Reading a Nanobody Interface, One Substitution at a Time

Picture an arginine in a loop on the target's surface, its positive charge reaching toward the binder, with a greasy patch of helix right beside it. Any partner for this site has to satisfy both charge and grease. The target is an HTH araC/xylS-type domain-containing protein from a Verrucomicrobiota bacterium, and domains of this family typically bind DNA. The binder is a nanobody, which reaches its target mainly through three loops, CDR1, CDR2 and CDR3. Everything said here about structure or binding comes from computer prediction, not from measurement. I name each candidate's substitutions before its result, so there is time to guess.

The target sequence: MFKKATGISFIDYLSRARVEKSQTLLLNPNSRISEAAFASGFHSMTNFNRAFRRIVGRSPTQFRELLPKLRRSGRNGQ

The starting nanobody: QVQLVESGGGLVQVGGSLRLSCVVSGSFFSLLAMGWYRQAPGKRREMVADIFVLDIKDYAGSVKGRFTISRDNAKKTSYLQMNNVKPEDTGVYYCRLWDGGSYWGQGTQVTVSS

Backbone model:
Amino acid sequence: MFKKATGISFIDYLSRARVEKSQTLLLNPNSRISEAAFASGFHSMTNFNRAFRRIVGRSPTQFRELLPKLRRSGRNGQ
Amino acid sequence: QVQLVESGGGLVQVGGSLRLSCVVSGSFFSLLAMGWYRQAPGKRREMVADIFVLDIKDYAGSVKGRFTISRDNAKKTSYLQMNNVKPEDTGVYYCRLWDGGSYWGQGTQVTVSS
Repeated sequence: MFKKATGISFIDYLSRARVEKSQTLLLNPNSRISEAAFASGFHSMTNFNRAFRRIVGRSPTQFRELLPKLRRSGRNGQ
Repeated sequence: QVQLVESGGGLVQVGGSLRLSCVVSGSFFSLLAMGWYRQAPGKRREMVADIFVLDIKDYAGSVKGRFTISRDNAKKTSYLQMNNVKPEDTGVYYCRLWDGGSYWGQGTQVTVSS
């Protein structure tokens, strides 16, 4: 599945799975973006931001702004 | 080897409705982000609607409240429901899959006539 005609490597597969996990964690408006990145398996914010934008097409901050407003959390991007 | 095929375009009267479909085939990791974009004659291609994981959606201001993006991941299909169409909605509509980069369909023409 993950490496069929698209040529996706196992490492690229893991990166996509980690980004998907981080999107779910960002649903919590009080969580910090760095906490979501760390809990998803990233070790640097630079790599996280780059992977997230590459895979989702939006930055983590932009994506969070699209979520339903449950609490003020847009400033959690530590 | 990813292919996107749009359908449902055509002529529609002002105020009318039209539903576009995009079927994704081939090998892909996931349908994390899909979207619809359009290009009017003489203009640049612009975002119309995006849909992300958990069905989180974003719309261009010009279509918000009139258009609805949705998808059926089991059918590998995204939809754009266009209601209350206006002349400025005329253009070629392209389906987009964002899966480590952009994949585009060939486009389907929508023409709004008054």

Numbering simply runs along each chain, not by an antibody scheme. The arginine is the target's Arg58. In the starting model, the binder's Asp50 and Asp58, both in CDR2, form salt bridges with it. Phe52 of the binder lies across the target's Val56, Arg58, Phe63 and Leu66. From CDR3, Trp98 covers Arg54, Val56 and Gly57, while Asp99 pairs with Arg16. This is our first template.

The first candidate carries phenylalanine 29 to leucine, in CDR1. The old ring has no lasting contact with the target. The substitution is predicted to render the binder neither more nor less potent at binding the target, so the template stays. Leu29 now rests against the target's Tyr13 and Arg16, but this swaps one nonpolar side chain for another, which may be why little changes.

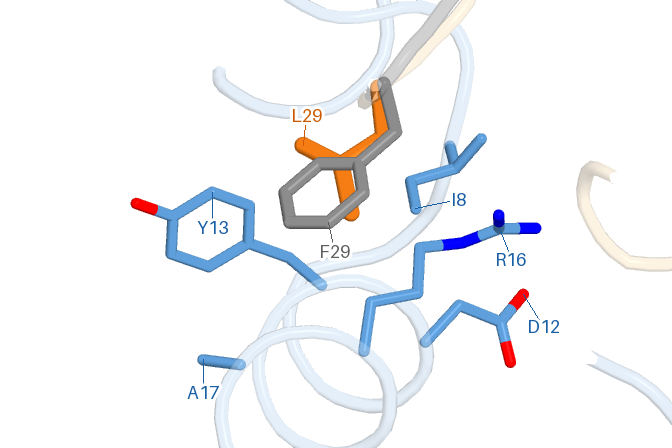
Phenylalanine 29 to leucine, with the old side chain in gray, the new one in orange, and the target's Ile8, Asp12, Tyr13, Arg16 and Ala17 in blue. Dashes in these pictures mark polar contacts in a single prediction; the text follows the consensus of the predictions, so the two can differ.

The next candidate pairs serine 27 to asparagine, in CDR1, with glycine 101 to glutamine, in CDR3. Ser27 only grazes the target's Thr6, and Gly101 only brushes Arg54. Together the substitutions appear to have no effect on predicted binding, and the template is unchanged. Asn27 finds no lasting partner and Gln101 still just skims Arg54. Both positions probably sit too near the rim to matter much.

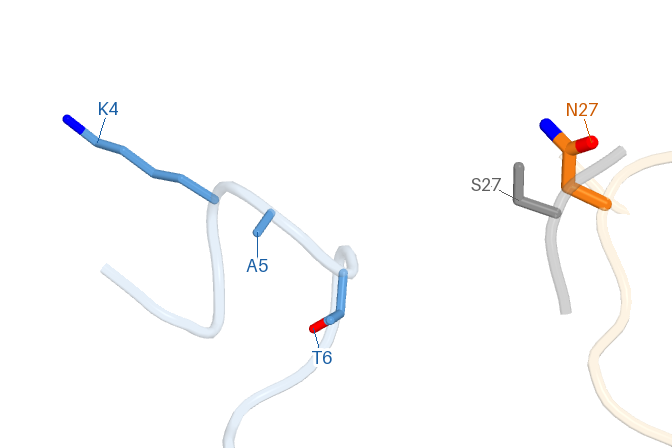
Serine 27 to asparagine, beside the target's Lys4, Ala5 and Thr6.

Now CDR2, and isoleucine 56 to phenylalanine. Ile56 nestles against the target's Phe63, Leu66 and Leu67. Predicted binding to the target under this substitution is impaired, and the template stands. The model does not settle on a clear placement for Phe56, so there are no new contacts to read. The larger ring may simply not fit here.

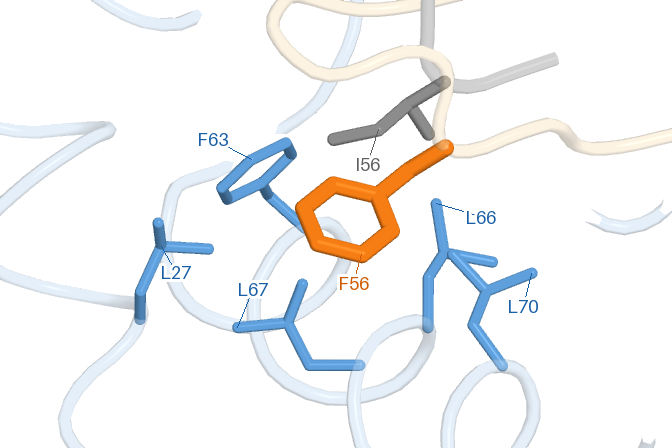
Isoleucine 56 to phenylalanine, near the target's Leu27, Phe63, Leu66, Leu67 and Leu70.

The following candidate changes two CDR2 residues: aspartate 50 to proline and phenylalanine 52 to methionine. Asp50 holds a salt bridge with the target's Arg58, and Phe52 spans Val56, Arg58, Phe63 and Leu66. As a result of the pair, predicted affinity toward the target is lost, and the template is kept. The interface cannot be read with confidence. Proline cannot offer the charge that aspartate did, but the two changes come together, so neither can be blamed alone.

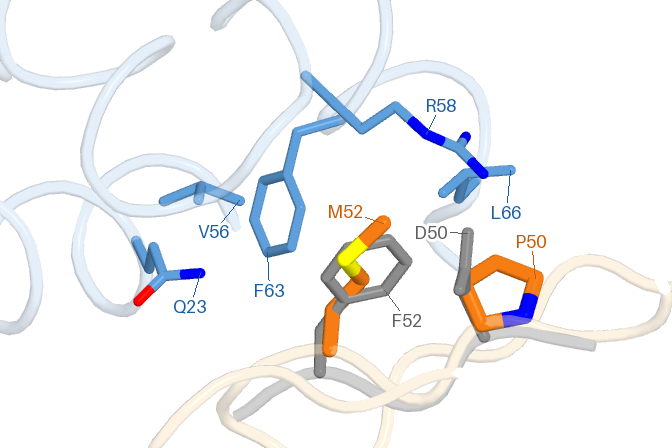
Aspartate 50 to proline and phenylalanine 52 to methionine, laid onto the earlier design's pose, with the target's Gln23, Val56, Arg58, Phe63 and Leu66.

In CDR3, glycine 100 to alanine. Gly100 lightly meets the target's Arg16 and Arg54. The entry for this substitution lists its predicted effect on binding as null, and the template remains. Ala100 makes the same light contacts and adds a touch on Ile55. One extra methyl group is a small change, which fits a small effect.

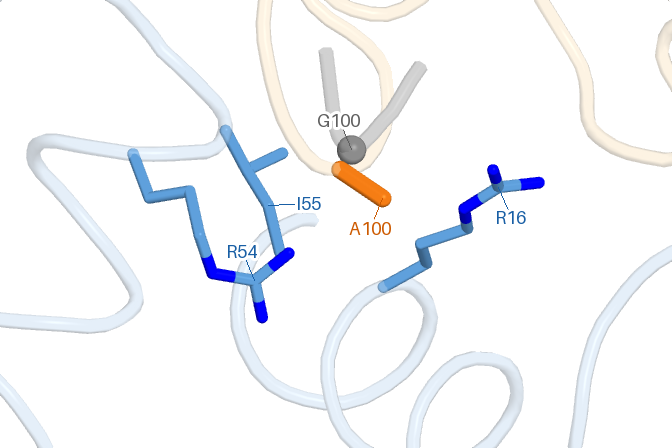
Glycine 100 to alanine, beside the target's Arg16, Arg54 and Ile55.

Back to CDR2 for aspartate 58 to tyrosine. Asp58 forms a salt bridge with the target's Arg58 and also leans on Leu66. With tyrosine there, the binder is predicted to hold the target less firmly, and the template does not move. No trustworthy contacts emerge for Tyr58. The likely cost is the negative charge, which tyrosine does not supply to Arg58.

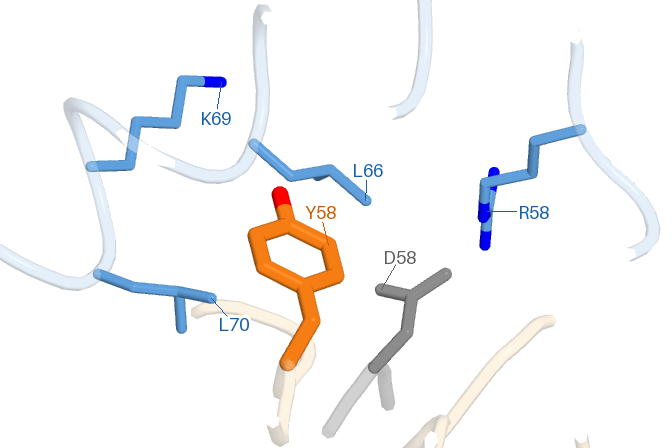
Aspartate 58 to tyrosine, with the target's Arg58, Leu66, Lys69 and Leu70.

Another double candidate: phenylalanine 52 to methionine again, now with aspartate 99 to valine in CDR3. Phe52 covers the same four target residues as before, and Asp99 pairs with Arg16. The combination is predicted to render the binder less potent at binding the target, so the template holds. The new side chains have no dependable position in the model. Methionine 52 has now appeared in two weaker candidates, but never alone, so suspicion is all we can have.

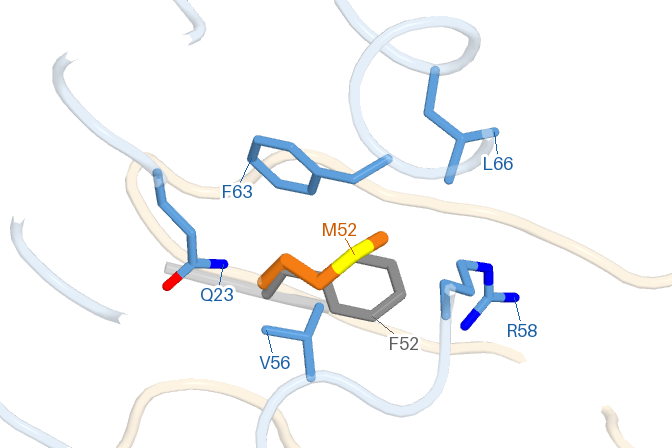
Phenylalanine 52 to methionine, near the target's Gln23, Val56, Arg58, Phe63 and Leu66.

In CDR1, alanine 33 to serine. Ala33 makes only slight contact with the target's Val56. The substitution appears to improve binding to the target, as far as the models can tell, and this candidate becomes the new template. The side chain of Ser33 hydrogen-bonds to the backbone of Val56 and also rests against that residue. The added hydroxyl, which alanine lacks, is the probable reason.

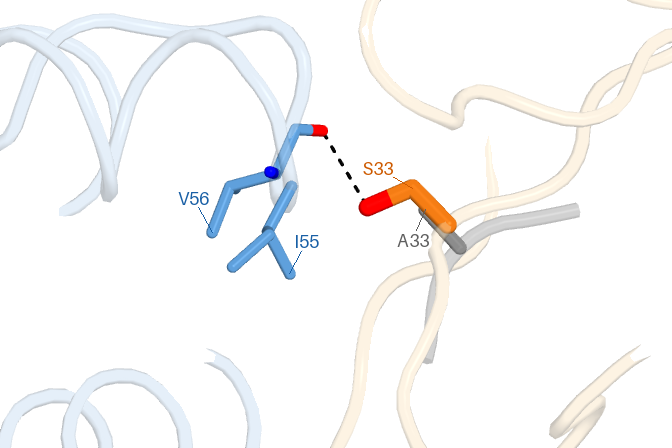
Alanine 33 to serine, facing the target's Ile55 and Val56.

The same position comes up again, as serine 33 to glycine. The residue being replaced is the one that bonds to Val56. Predicted binding to the target under this substitution is impaired, and the serine template stays. The interface around Gly33 is not reliably placed. Glycine has no side chain with which to make that hydrogen bond, which agrees with what serine appears to add.

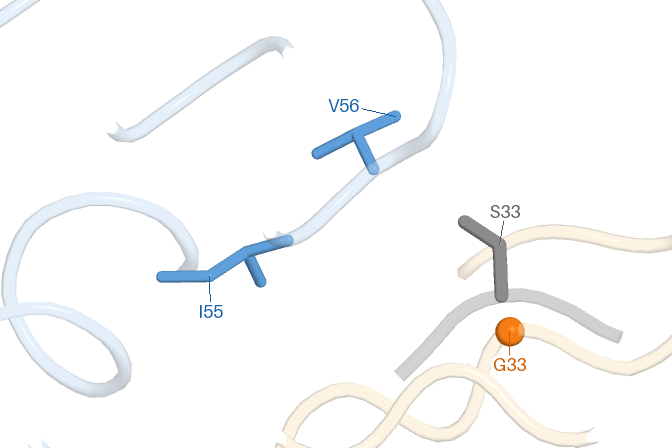
Serine 33 to glycine, facing the target's Ile55 and Val56.

Next, aspartate 99 to glutamate. Asp99 has its salt bridge with the target's Arg16. As a result of the change, predicted affinity toward the target is neither gained nor lost, and the template is retained. The salt bridge gives way to a hydrogen bond from the backbone of residue 99 to Arg16. The acid group is kept, one carbon further out, and that similarity may explain the tie.

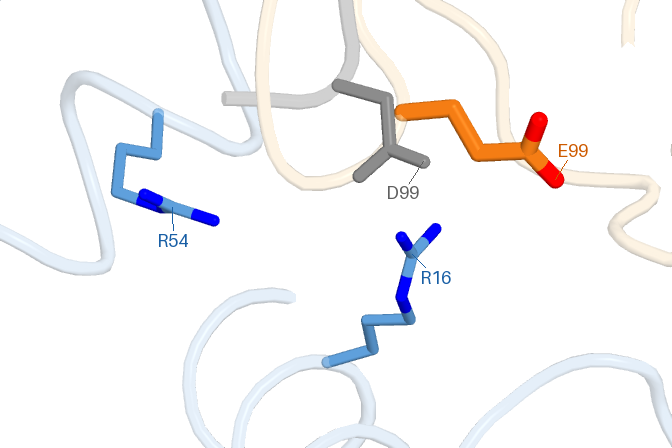
Aspartate 99 to glutamate, with the target's Arg16 and Arg54.

One residue earlier in CDR3, tryptophan 98 to glycine. In the current template Trp98 lies against the target's Gly57. The entry for this substitution lists its predicted effect on binding as unfavorable, so the template stays. No firm contacts can be assigned to Gly98. Glycine gives up the whole aromatic surface, which is probably what is missed.

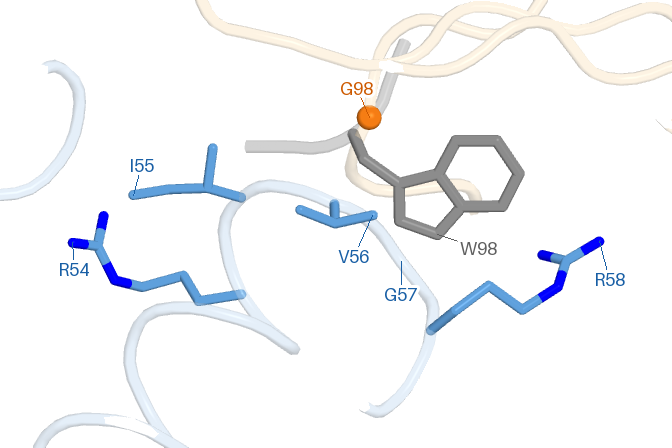
Tryptophan 98 to glycine, laid onto the earlier design's pose, with the target's Arg54, Ile55, Val56, Gly57 and Arg58.

Position 99 returns, this time as aspartate 99 to glutamine. The salt bridge with Arg16 is again what is at stake. With glutamine, the binder is predicted to hold the target far more firmly, and this candidate becomes the template. Yet Gln99 itself only skims Arg54. Elsewhere, the backbone of Ser30 now hydrogen-bonds to Arg16, Leu32 meets Glu20, and Asp50 adds packing on Arg58, while Phe52 lets go of Phe63. The salt bridge is evidently dispensable in the models, but these contacts do not fully explain so large a gain.

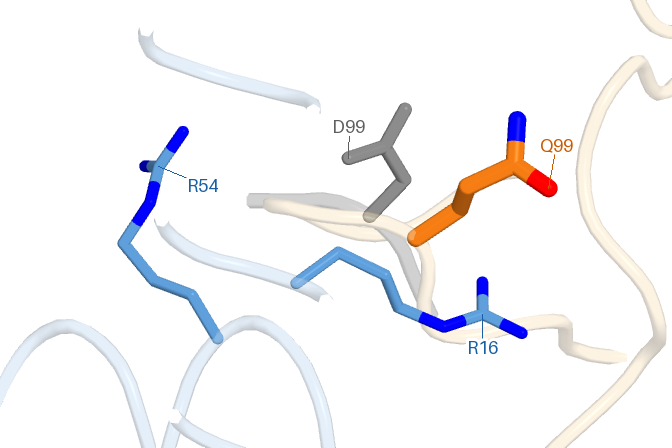
Aspartate 99 to glutamine, with the target's Arg16 and Arg54.

Then a pair: serine 33 to glycine once more, with aspartate 55 to serine in CDR2. Ser33 bonds to the backbone of Val56, whereas Asp55 has no lasting contact with the target. Together they are predicted to render the binder far less potent at binding the target, and the template is untouched. Neither new residue is confidently placed. Losing the Ser33 hydrogen bond is a plausible part of this, since glycine 33 also does worse alone, but the share of serine 55 is unknown.

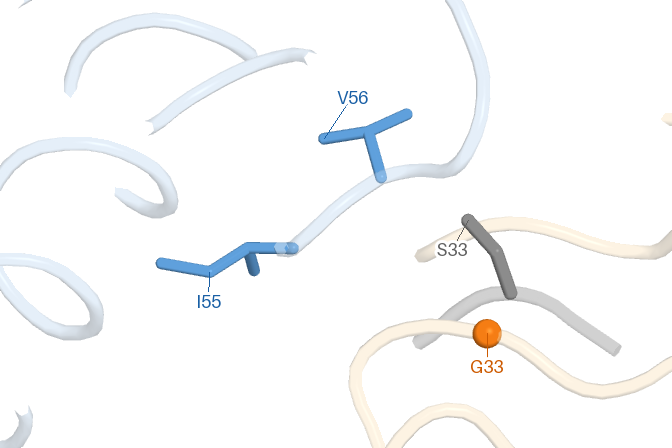
Serine 33 to glycine, facing the target's Ile55 and Val56.

Two neighbors in CDR2 change next: leucine 54 to tryptophan and isoleucine 56 to leucine. Leu54 touches the target's Leu27, and Ile56 sits on Leu66 and Leu67. The two appear to improve predicted binding to the target, and the pair is carried forward as the template. Trp54 spreads over Gln23, Thr24, Leu27, Phe63 and Leu67, and Leu56 rests on Phe63 and Leu67. Two small contacts go, Leu32 with Glu20 and Val53 with Gln23. The broad aromatic surface probably helps, though the pair is never separated.

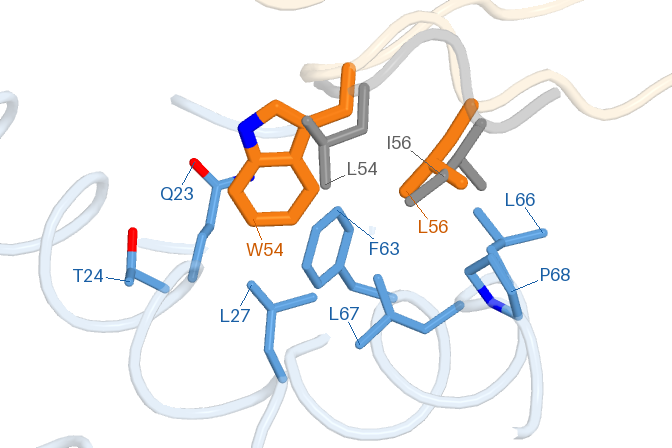
Leucine 54 to tryptophan and isoleucine 56 to leucine, over the target's Gln23, Thr24, Leu27, Phe63, Leu66, Leu67 and Pro68.

Now aspartate 58 to asparagine. Asp58 still forms its salt bridge with Arg58 and leans on Leu66. Predicted binding to the target under this substitution is severely impaired, and the template stays. Asn58 keeps the contact with Leu66 but not the salt bridge, and Trp98 loses its hold on Arg54 and Ile55. Asparagine is close to aspartate in size, so the missing charge is the likeliest cause.

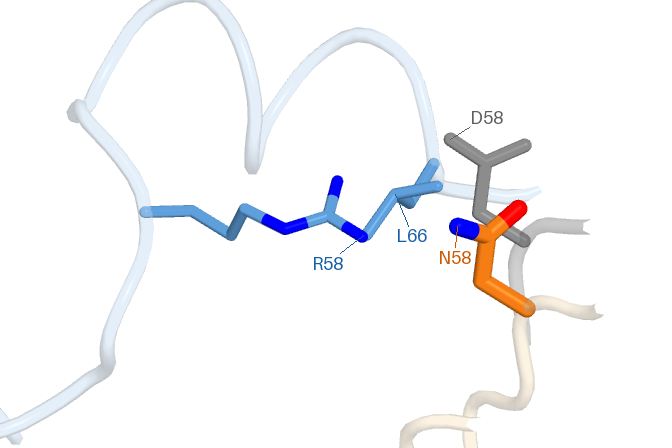
Aspartate 58 to asparagine, with the target's Arg58 and Leu66.

Last comes phenylalanine 52 to asparagine. Phe52 packs against the target's Val56, Arg58 and Leu66. As a result of this change, predicted affinity toward the target is lost by a wide margin, and the template stands. Asn52 has no settled pose. A small polar group likely makes a poor substitute for an aromatic ring on this largely nonpolar surface.

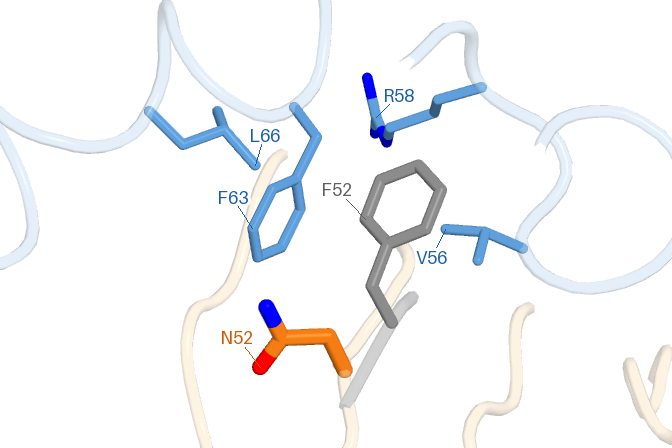
Phenylalanine 52 to asparagine, with the target's Val56, Arg58, Phe63 and Leu66.

So the best design is the template with serine 33, tryptophan 54, leucine 56 and glutamine 99, predicted to bind far better than the starting nanobody.

The final nanobody: QVQLVESGGGLVQVGGSLRLSCVVSGSFFSLLSMGWYRQAPGKRREMVADIFVWDLKDYAGSVKGRFTISRDNAKKTSYLQMNNVKPEDTGVYYCRLWQGGSYWGQGTQVTVSS

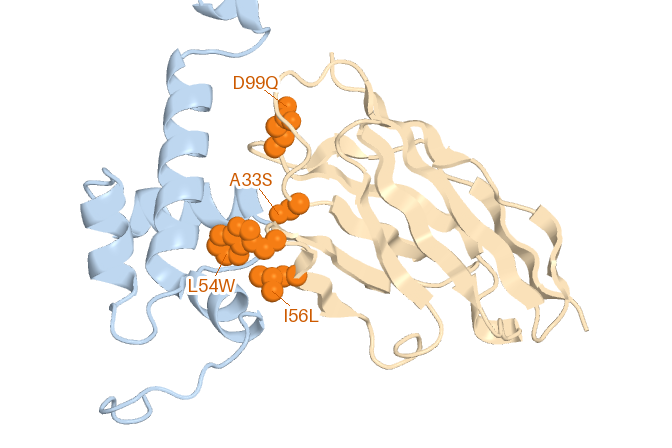
The whole final complex, with the target in pale blue, the binder in pale orange, and the side chains that differ from the start as orange spheres.

What does this target want from a binder? The predictions favor a negative charge at position 58, facing the target's Arg58; tyrosine and asparagine both fall short there. Asp50 shares that arginine, but its only replacement comes alongside another change, so its own weight is untested. Position 52 favors a large aromatic side chain over Val56 and Leu66. Asparagine fails clearly, and methionine is doubtful. Position 98 also favors its tryptophan over glycine.

At position 33, a small side chain that can hydrogen-bond to the backbone of Val56 looks best, with serine ahead of both alanine and glycine. Around the target's Leu27, Phe63 and Leu67, tryptophan 54 with leucine 56 is favored as a pair, while phenylalanine 56, tried beside the original leucine 54, is not. At position 99, glutamine is strongly preferred to aspartate and glutamate does no better than aspartate, so a salt bridge with Arg16 is not worth protecting for its own sake. Positions 29 and 100 tolerate the modest changes tried. What to avoid, then, is removing the charge at 58, or trimming away the side chains at 33, 52 and 98.